Target: tellurite resistance protein TerB from Planctomycetota, possibly a single domain.

Target sequence: MPHLKQLKSELLSDGVISPNEVARIRRHIEQDGALDFDDVAFLVELIGEAGEVCPEFDELFLPLMRHVLLKDGKIDLDEQAILVEMLIAGGSIRPSELKLLRDLQIEATETTPGFEKLCQTLDAIPAR

Starting minibinder: QPPISLEELLEALVNNVKNAEDMEETAQIYADMLSNAAEKSGSKKIKEDYKELLEQFLEEVKELQ

Backbone model:
Amino acid sequence: MPHLKQLKSELLSDGVISPNEVARIRRHIEQDGALDFDDVAFLVELIGEAGEVCPEFDELFLPLMRHVLLKDGKIDLDEQAILVEMLIAGGSIRPSELKLLRDLQIEATETTPGFEKLCQTLDAIPAR
Amino acid sequence: QPPISLEELLEALVNNVKNAEDMEETAQIYADMLSNAAEKSGSKKIKEDYKELLEQFLEEVKELQ
């Protein structure tokens, strides 16, 4: 049953992910049991389809991304794809997302050439 | 720090291709990266955004050659 699809539709009804909606998301993810790529993919889709998220969303999202992507210590093509999706989904790349990439680059035991070039690209963009 | 726009990201990707030791290889890595992310997304909106970014990237890279 795609309960996540129904939840997604309800959460996107007004285009803003509020703190109350983050609490609903947290409950559904915790009821799911195992934290996996489906959970992080769902959250990335919310970023891309909502007009706005809140700081509470990042308090849930960023630790979950970190936990799921570093389970085996490797950034392979699957992890690369979800990270790229994250960066584009919101229409801009947030400082917290850049920090996540740097942390993953430091902590991962293996990465892909694409991930490394992406990190180089983002490092080359001047601070403003 | 302000967020980085997708336009700024695109410019950075193209600049890295322009300055790369192997421009064709670097362009292919970025194109594959964007295409793979688009393939895996379950969101039609996100897929459309990827398609636009990829098309713009390929067009700008083509002009470098």
């Amino acid at each position: 049953m795609p309960h996540l699809k129904q939840l997604k539709s309800e959460l996107l009804s007004d285009g803003v992910i509020s703190p109350n909606e983050v609490a609903r998301i947290r409950r559904h993810i915790e009821q799911d049991g195992a934290l996996d790529f489906d959970d992080v993919a769902f959250l990335v889709e919310l970023i891309g389809e909502a007009g706005e998220v809140c700081p509470e969303f990042d308090e849930l999202f960023l630790p979950l991304m970190r936990h799921v992507l570093l389970k085996d210590g490797k950034i392979d093509l699957d992890e690369q794809a979800i990270l790229v999706e994250m960066l584009i989904a919101g229409g801009s790349i947030r400082p917290s997302e850049l920090k996540l990439l740097r942390d993953l680059q430091i902590e991962a035991t293996e990465t892909t050439p694409g991930f490394e070039k992406l990190c180089q690209t983002l490092d080359a963009i001047p601070a403003r | 720090q302000p967020p980085i726009s997708l336009e700024e990201l695109l410019e950075a990707l193209v600049n890295n291709v322009k300055n790369a030791e192997d421009m064709e290889e670097t362009a292919q890595i970025y194109a594959d990266m964007l295409s793979n992310a688009a393939e895996k997304s379950g969101s039609k909106k996100i897929k459309e955004d990827y398609k636009e970014l990829l098309e713009q990237f390929l067009e700008e890279v083509k002009e470098l050659q």

All structures and binding outcomes here were predicted by computation, and none was measured.

The first trial, S5→T, left predicted affinity about the same. Serine and threonine in this binder loop both only grazed the target's S92, so the added methyl group seemed to have little to rest against. The starting design stayed in place.

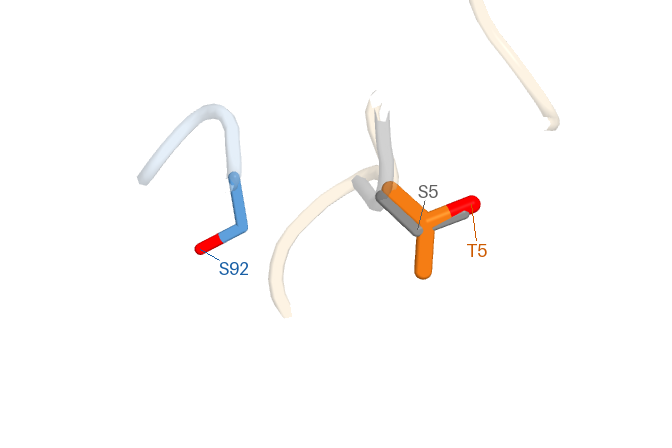
S5→T beside target S92, with the old side chain gray, the new one orange and the target in blue. Here and below, any dashes link polar atoms that lie close in one sampled model; the text goes by what most predictions agree on, which may be fewer bonds.

K40→R ranked level with the start and was not kept. In the binder's second helix, arginine reproduced the lysine's salt bridge to target D78 and its packing on A81, suggesting that either positive side chain served. Nearby, binder N36 lost its hydrogen bond to the target's L77 backbone.

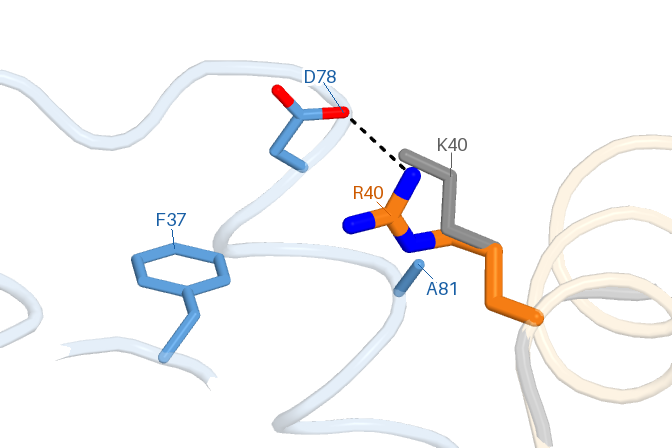
K40→R with target F37, D78 and A81.

With N36→K, predicted binding was essentially unchanged. The asparagine in the second helix had hydrogen-bonded to the backbone of target L77, whereas the longer lysine lay against A81. The exchange appeared even, and asparagine stayed.

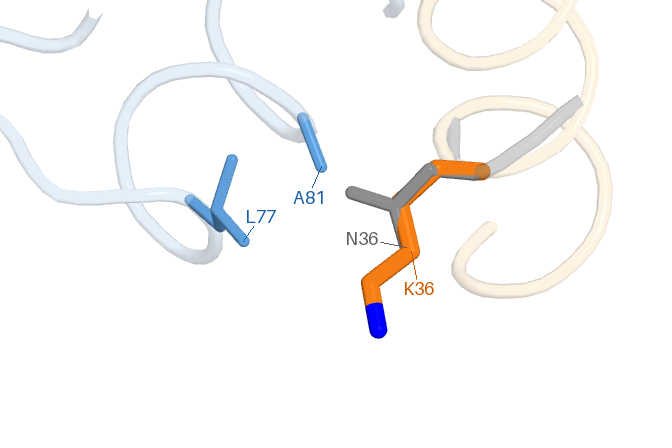
N36→K with target L77 and A81.

M33→I ranked alongside the start and was set aside. Methionine had reached from the second helix to target Q80, V84 and L118; the shorter, branched isoleucine met V84 and G114, perhaps preserving enough nonpolar contact. Binder Y30 and N36 lost their hydrogen bonds to the target backbone.

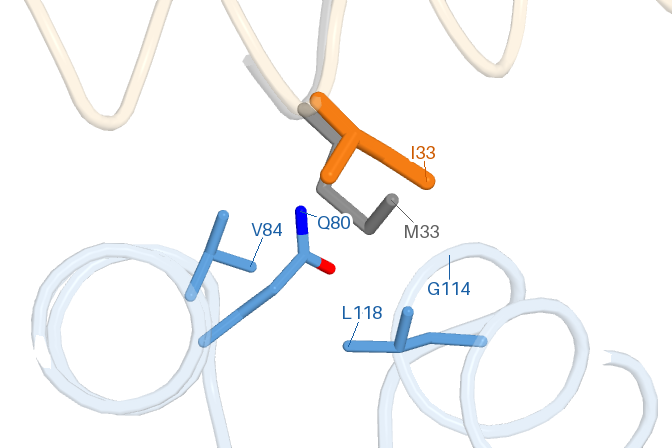
M33→I among target Q80, V84, G114 and L118.

Predicted affinity held steady with G42→Y, which was not retained. The loop glycine's backbone hydrogen bond to target E45 gave way to tyrosine packing on target A41. Losses elsewhere, including the packing of binder A37 and S41, may have offset that contact.

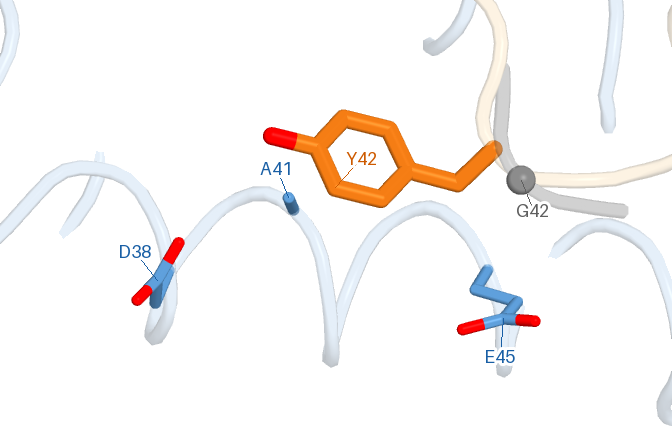
G42→Y near target D38, A41 and E45.

Y30→H made no clear difference to the ranking, so the start remained the best design so far. Histidine still lay against target K117, but lacked the tyrosine's hydrogen bonds to the K117 backbone and T121. Those bonds from the second helix apparently brought little net benefit.

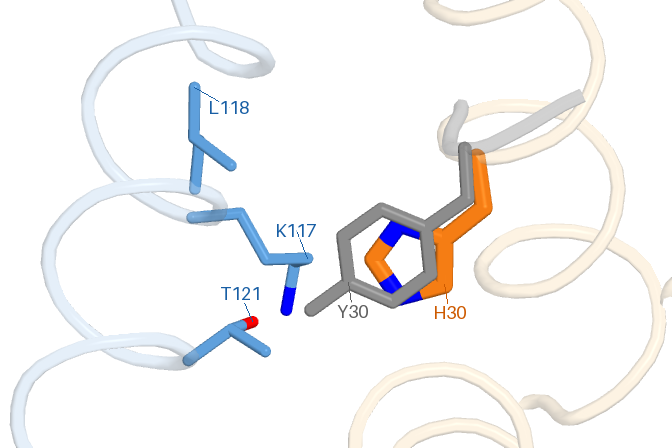
Y30→H facing target K117, L118 and T121.

The L9→F variant was predicted to bind more tightly and became the best design so far. From the first helix, leucine had packed only against target I93. Phenylalanine kept that contact and extended to I88, L118, T121 and L122. The larger ring probably filled a mostly hydrophobic hollow between the target's helices and loop, shielding surface that leucine had been too small to cover.

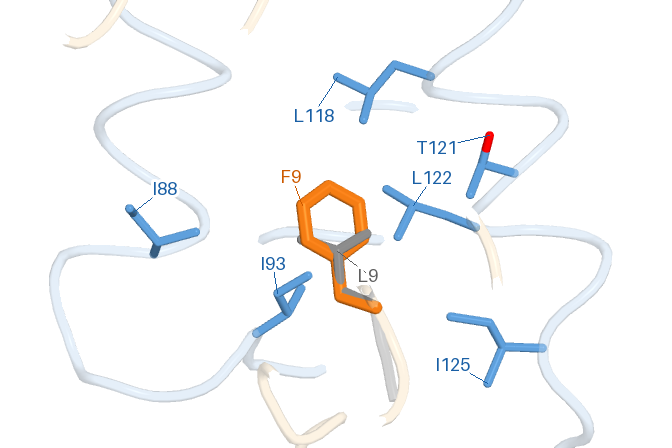
L9→F among target I88, I93, L118, T121, L122 and I125.

Adding Q1→S + Y30→L to the F9 design raised predicted affinity sharply, and both mutations were carried forward. At the binder's tip, glutamine had rested on target P95, while serine only brushed P95 and R128; binder P2 gained a backbone hydrogen bond to target R128. Leucine at position 30 kept the packing on target K117 but gave up the hydrogen bonds to its backbone and to T121.

Leucine may have suited the hydrocarbon stem of K117 without burying a polar group, as tyrosine or histidine might. The contacts alone did not explain so large a gain, however, and neither mutation was tested separately.

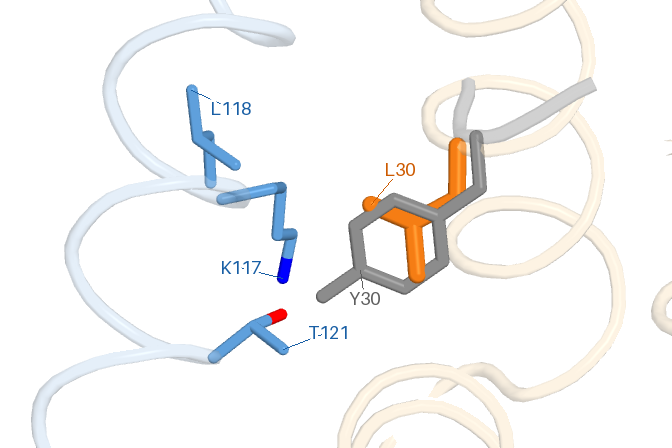
Y30→L with target K117, L118 and T121.

Y50→L ranked higher than that design and was kept. Tyrosine in the third helix had packed against target V84, E85 and I88 and hydrogen-bonded to the V84 and E85 backbone. Leucine touched only I88, while binder K45 gained packing on target G48 and binder I46 on target V44. The smaller, nonpolar side chain may have let the helix settle better, outweighing the lost hydrogen bonds, which included those from binder P2 and S43.

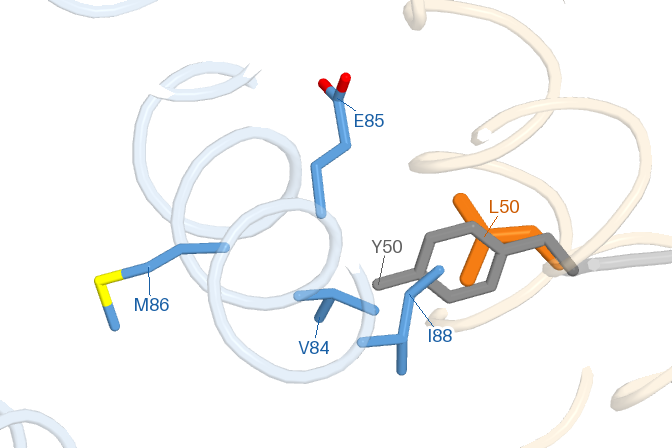
Y50→L beside target V84, E85, M86 and I88.

L6→Q ranked about equal to the best design so far, which now carried S1, F9, L30 and L50. Leucine in the first helix had lain against target I88 and G91. Glutamine kept the G91 contact and hydrogen-bonded to the I88 backbone, plausibly compensating for the lost packing. It was not adopted.

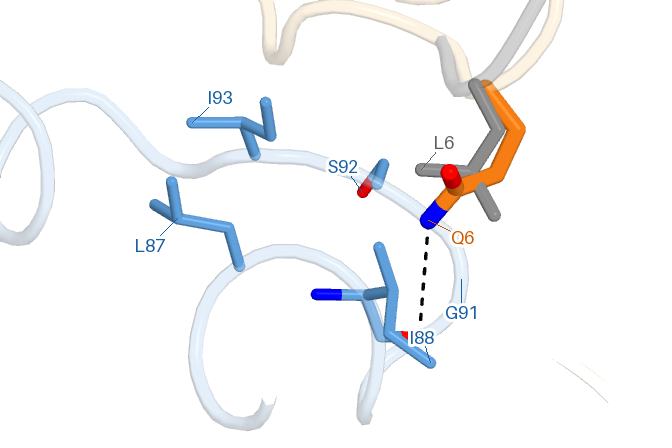
L6→Q near target L87, I88, G91, S92 and I93.

N36→R had no appreciable effect on predicted affinity and was dropped. Arginine leaned on target L77 instead of hydrogen-bonding to its backbone. As with lysine earlier, the asparagine's bond appeared replaceable.

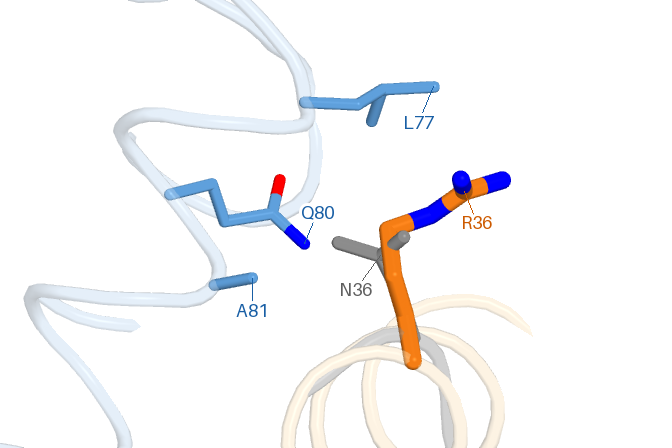
N36→R with target L77, Q80 and A81.

The P2→S variant was predicted to bind about as tightly as the best design so far. In the binder's opening loop, proline's packing against target R128 became a serine hydrogen bond to the same residue. Near the chain ends, water probably competed for such a bond. Proline stayed.

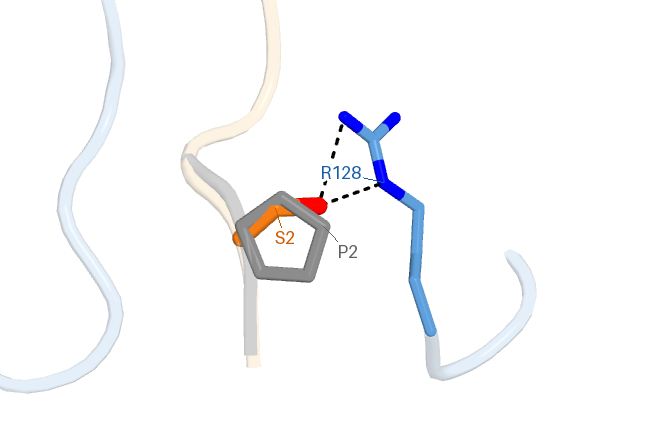
P2→S beside target R128.

L13→Q left the ranking much as it was and was not kept. Both side chains reached from the first helix to target T121, suggesting that this contact did not require a fully nonpolar residue. Binder F9 lost touch with target I88 at no evident cost.

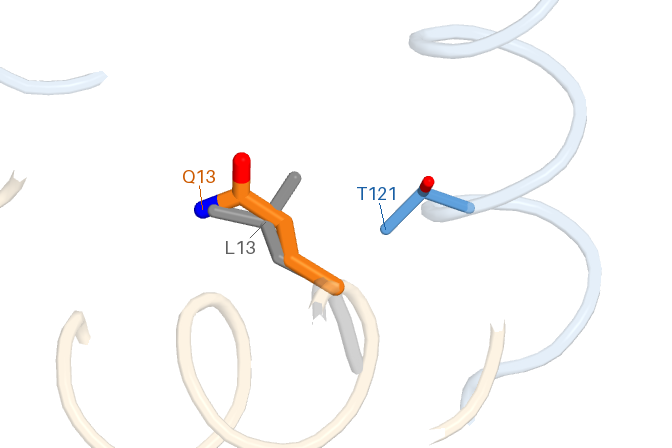
L13→Q facing target T121.

Predicted affinity neither clearly rose nor fell with N16→H, so asparagine remained. Histidine preserved the first helix's hydrogen bond to target T121 and added packing on K117 and Q120. Binder T26 lost its own contact with target K117, which may have cancelled the gain.

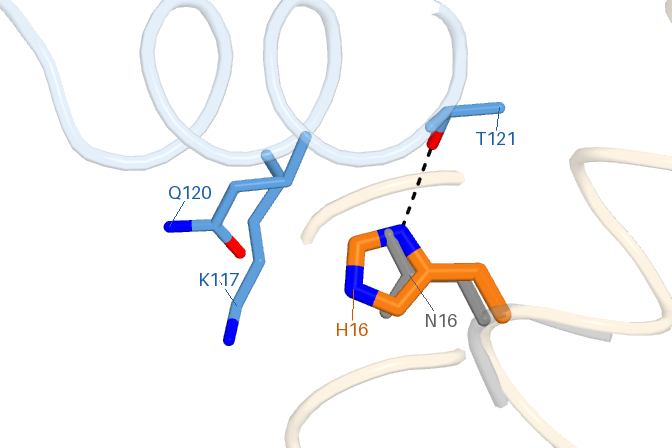
N16→H with target K117, Q120 and T121.

M33→S ranked on a par with the best design so far and was not carried forward. Methionine's packing across target Q80, V84, G114 and L118 was replaced by a hydrogen bond to Q80, while binder I4 picked up packing on target I93. The contacts did not readily explain why losing so much nonpolar surface was tolerated.

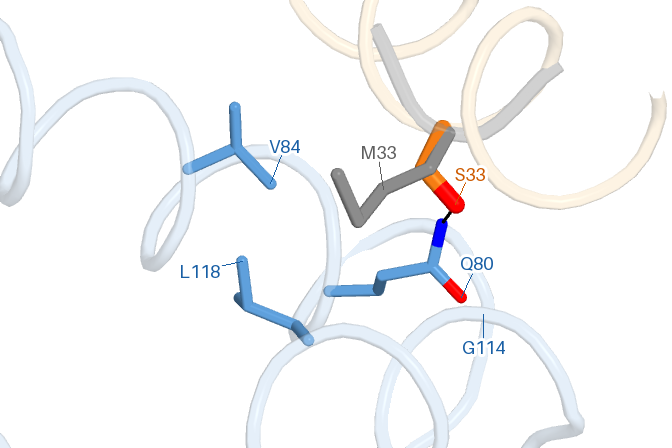
M33→S among target Q80, V84, G114 and L118.

Together, N36→R + K45→R produced no real shift in predicted binding, and neither was retained. Binder R36 traded the hydrogen bond to target L77 for packing on L77 and A81. In the third helix, R45 kept the lysine's bond to the target G48 backbone but lost the packing there. The arginines seemed to rearrange contacts without strengthening the interface.

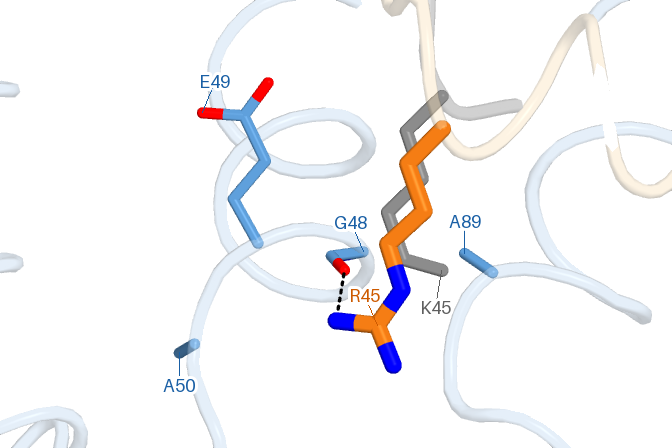
K45→R near target G48, E49, A50 and A89.

N16→H + K40→S also ranked about the same, and the pair was set aside. Histidine kept the bond to target T121, added one to Q120 and lay against K117 and Q120, while binder T26 again lost its contact. Serine at position 40 gave up the salt bridge to target D78 and only skimmed A81 and E85. Gain and loss may have balanced, or both may have been small.

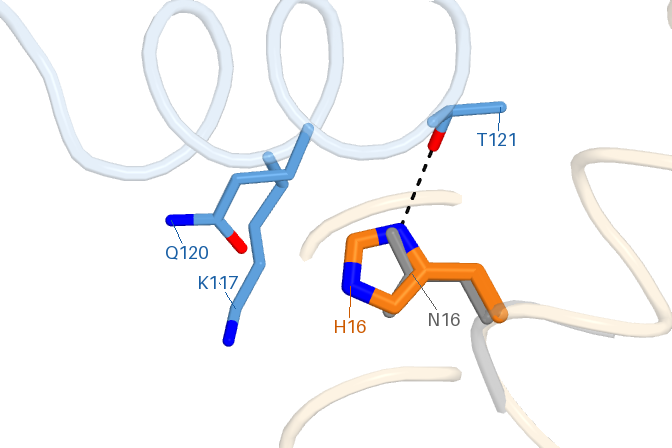
N16→H, from the paired mutations, beside target K117, Q120 and T121.

Tried on the best design so far, N36→K again left predicted affinity flat and was not kept. Lysine lost the hydrogen bond to the target's L77 backbone and this time scarcely reached L77 or A81, suggesting that position 36 contributed little.

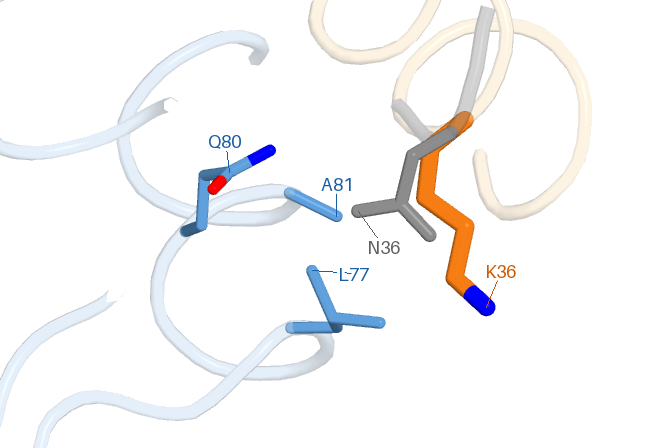
N36→K near target L77, Q80 and A81.

I46→R ranked roughly even with the best design so far, and isoleucine stayed. Both side chains reached from the third helix to target E85 and A89, with arginine touching I88 in place of V44. It formed no salt bridge with E85, so its hydrocarbon stem probably stood in for isoleucine. Binder F9, S41 and K45 shed some contact, while I4 gained some.

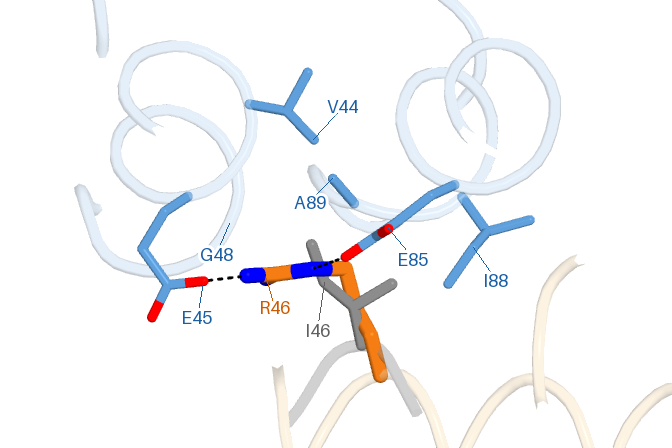
I46→R among target V44, E45, G48, E85, I88 and A89.

The best design overall carried Q1→S + L9→F + Y30→L + Y50→L. It ranked far higher than the start, and its interface was modelled with confidence.

Final sequence: SPPISLEEFLEALVNNVKNAEDMEETAQILADMLSNAAEKSGSKKIKEDLKELLEQFLEEVKELQ

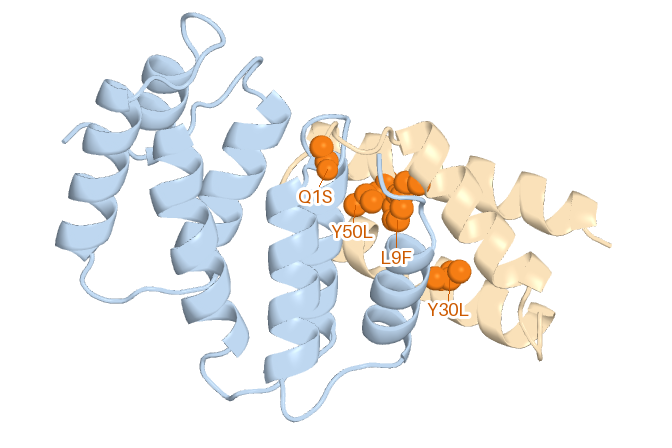
The final complex, with the target pale blue, the binder pale orange and side chains that differ from the start as orange spheres.

The predictions favored well-fitted nonpolar side chains on the target's hydrophobic face. The clearest preferences were an aromatic ring at binder position 9, against target I88, I93, L118 and L122, and leucine at position 50, against target I88. Leucine at position 30, on target K117, was favored too, though only tested alongside serine at position 1. Around this core, binder I4 paired its backbone with target I93, binder E8 formed a salt bridge with target R128, and binder A37 rested on target A81 and V84; none of these positions was varied.

Binder positions 2, 5, 6, 13, 16, 33, 36, 40, 42, 45 and 46 tolerated the replacements tried. No trial ranked clearly lower, so the choices to avoid were those that other variants outranked: an undersized side chain at position 9, and tyrosine at 50 and possibly at 30. Extra hydrogen bonds or positive charges around the core brought no predicted gain in affinity.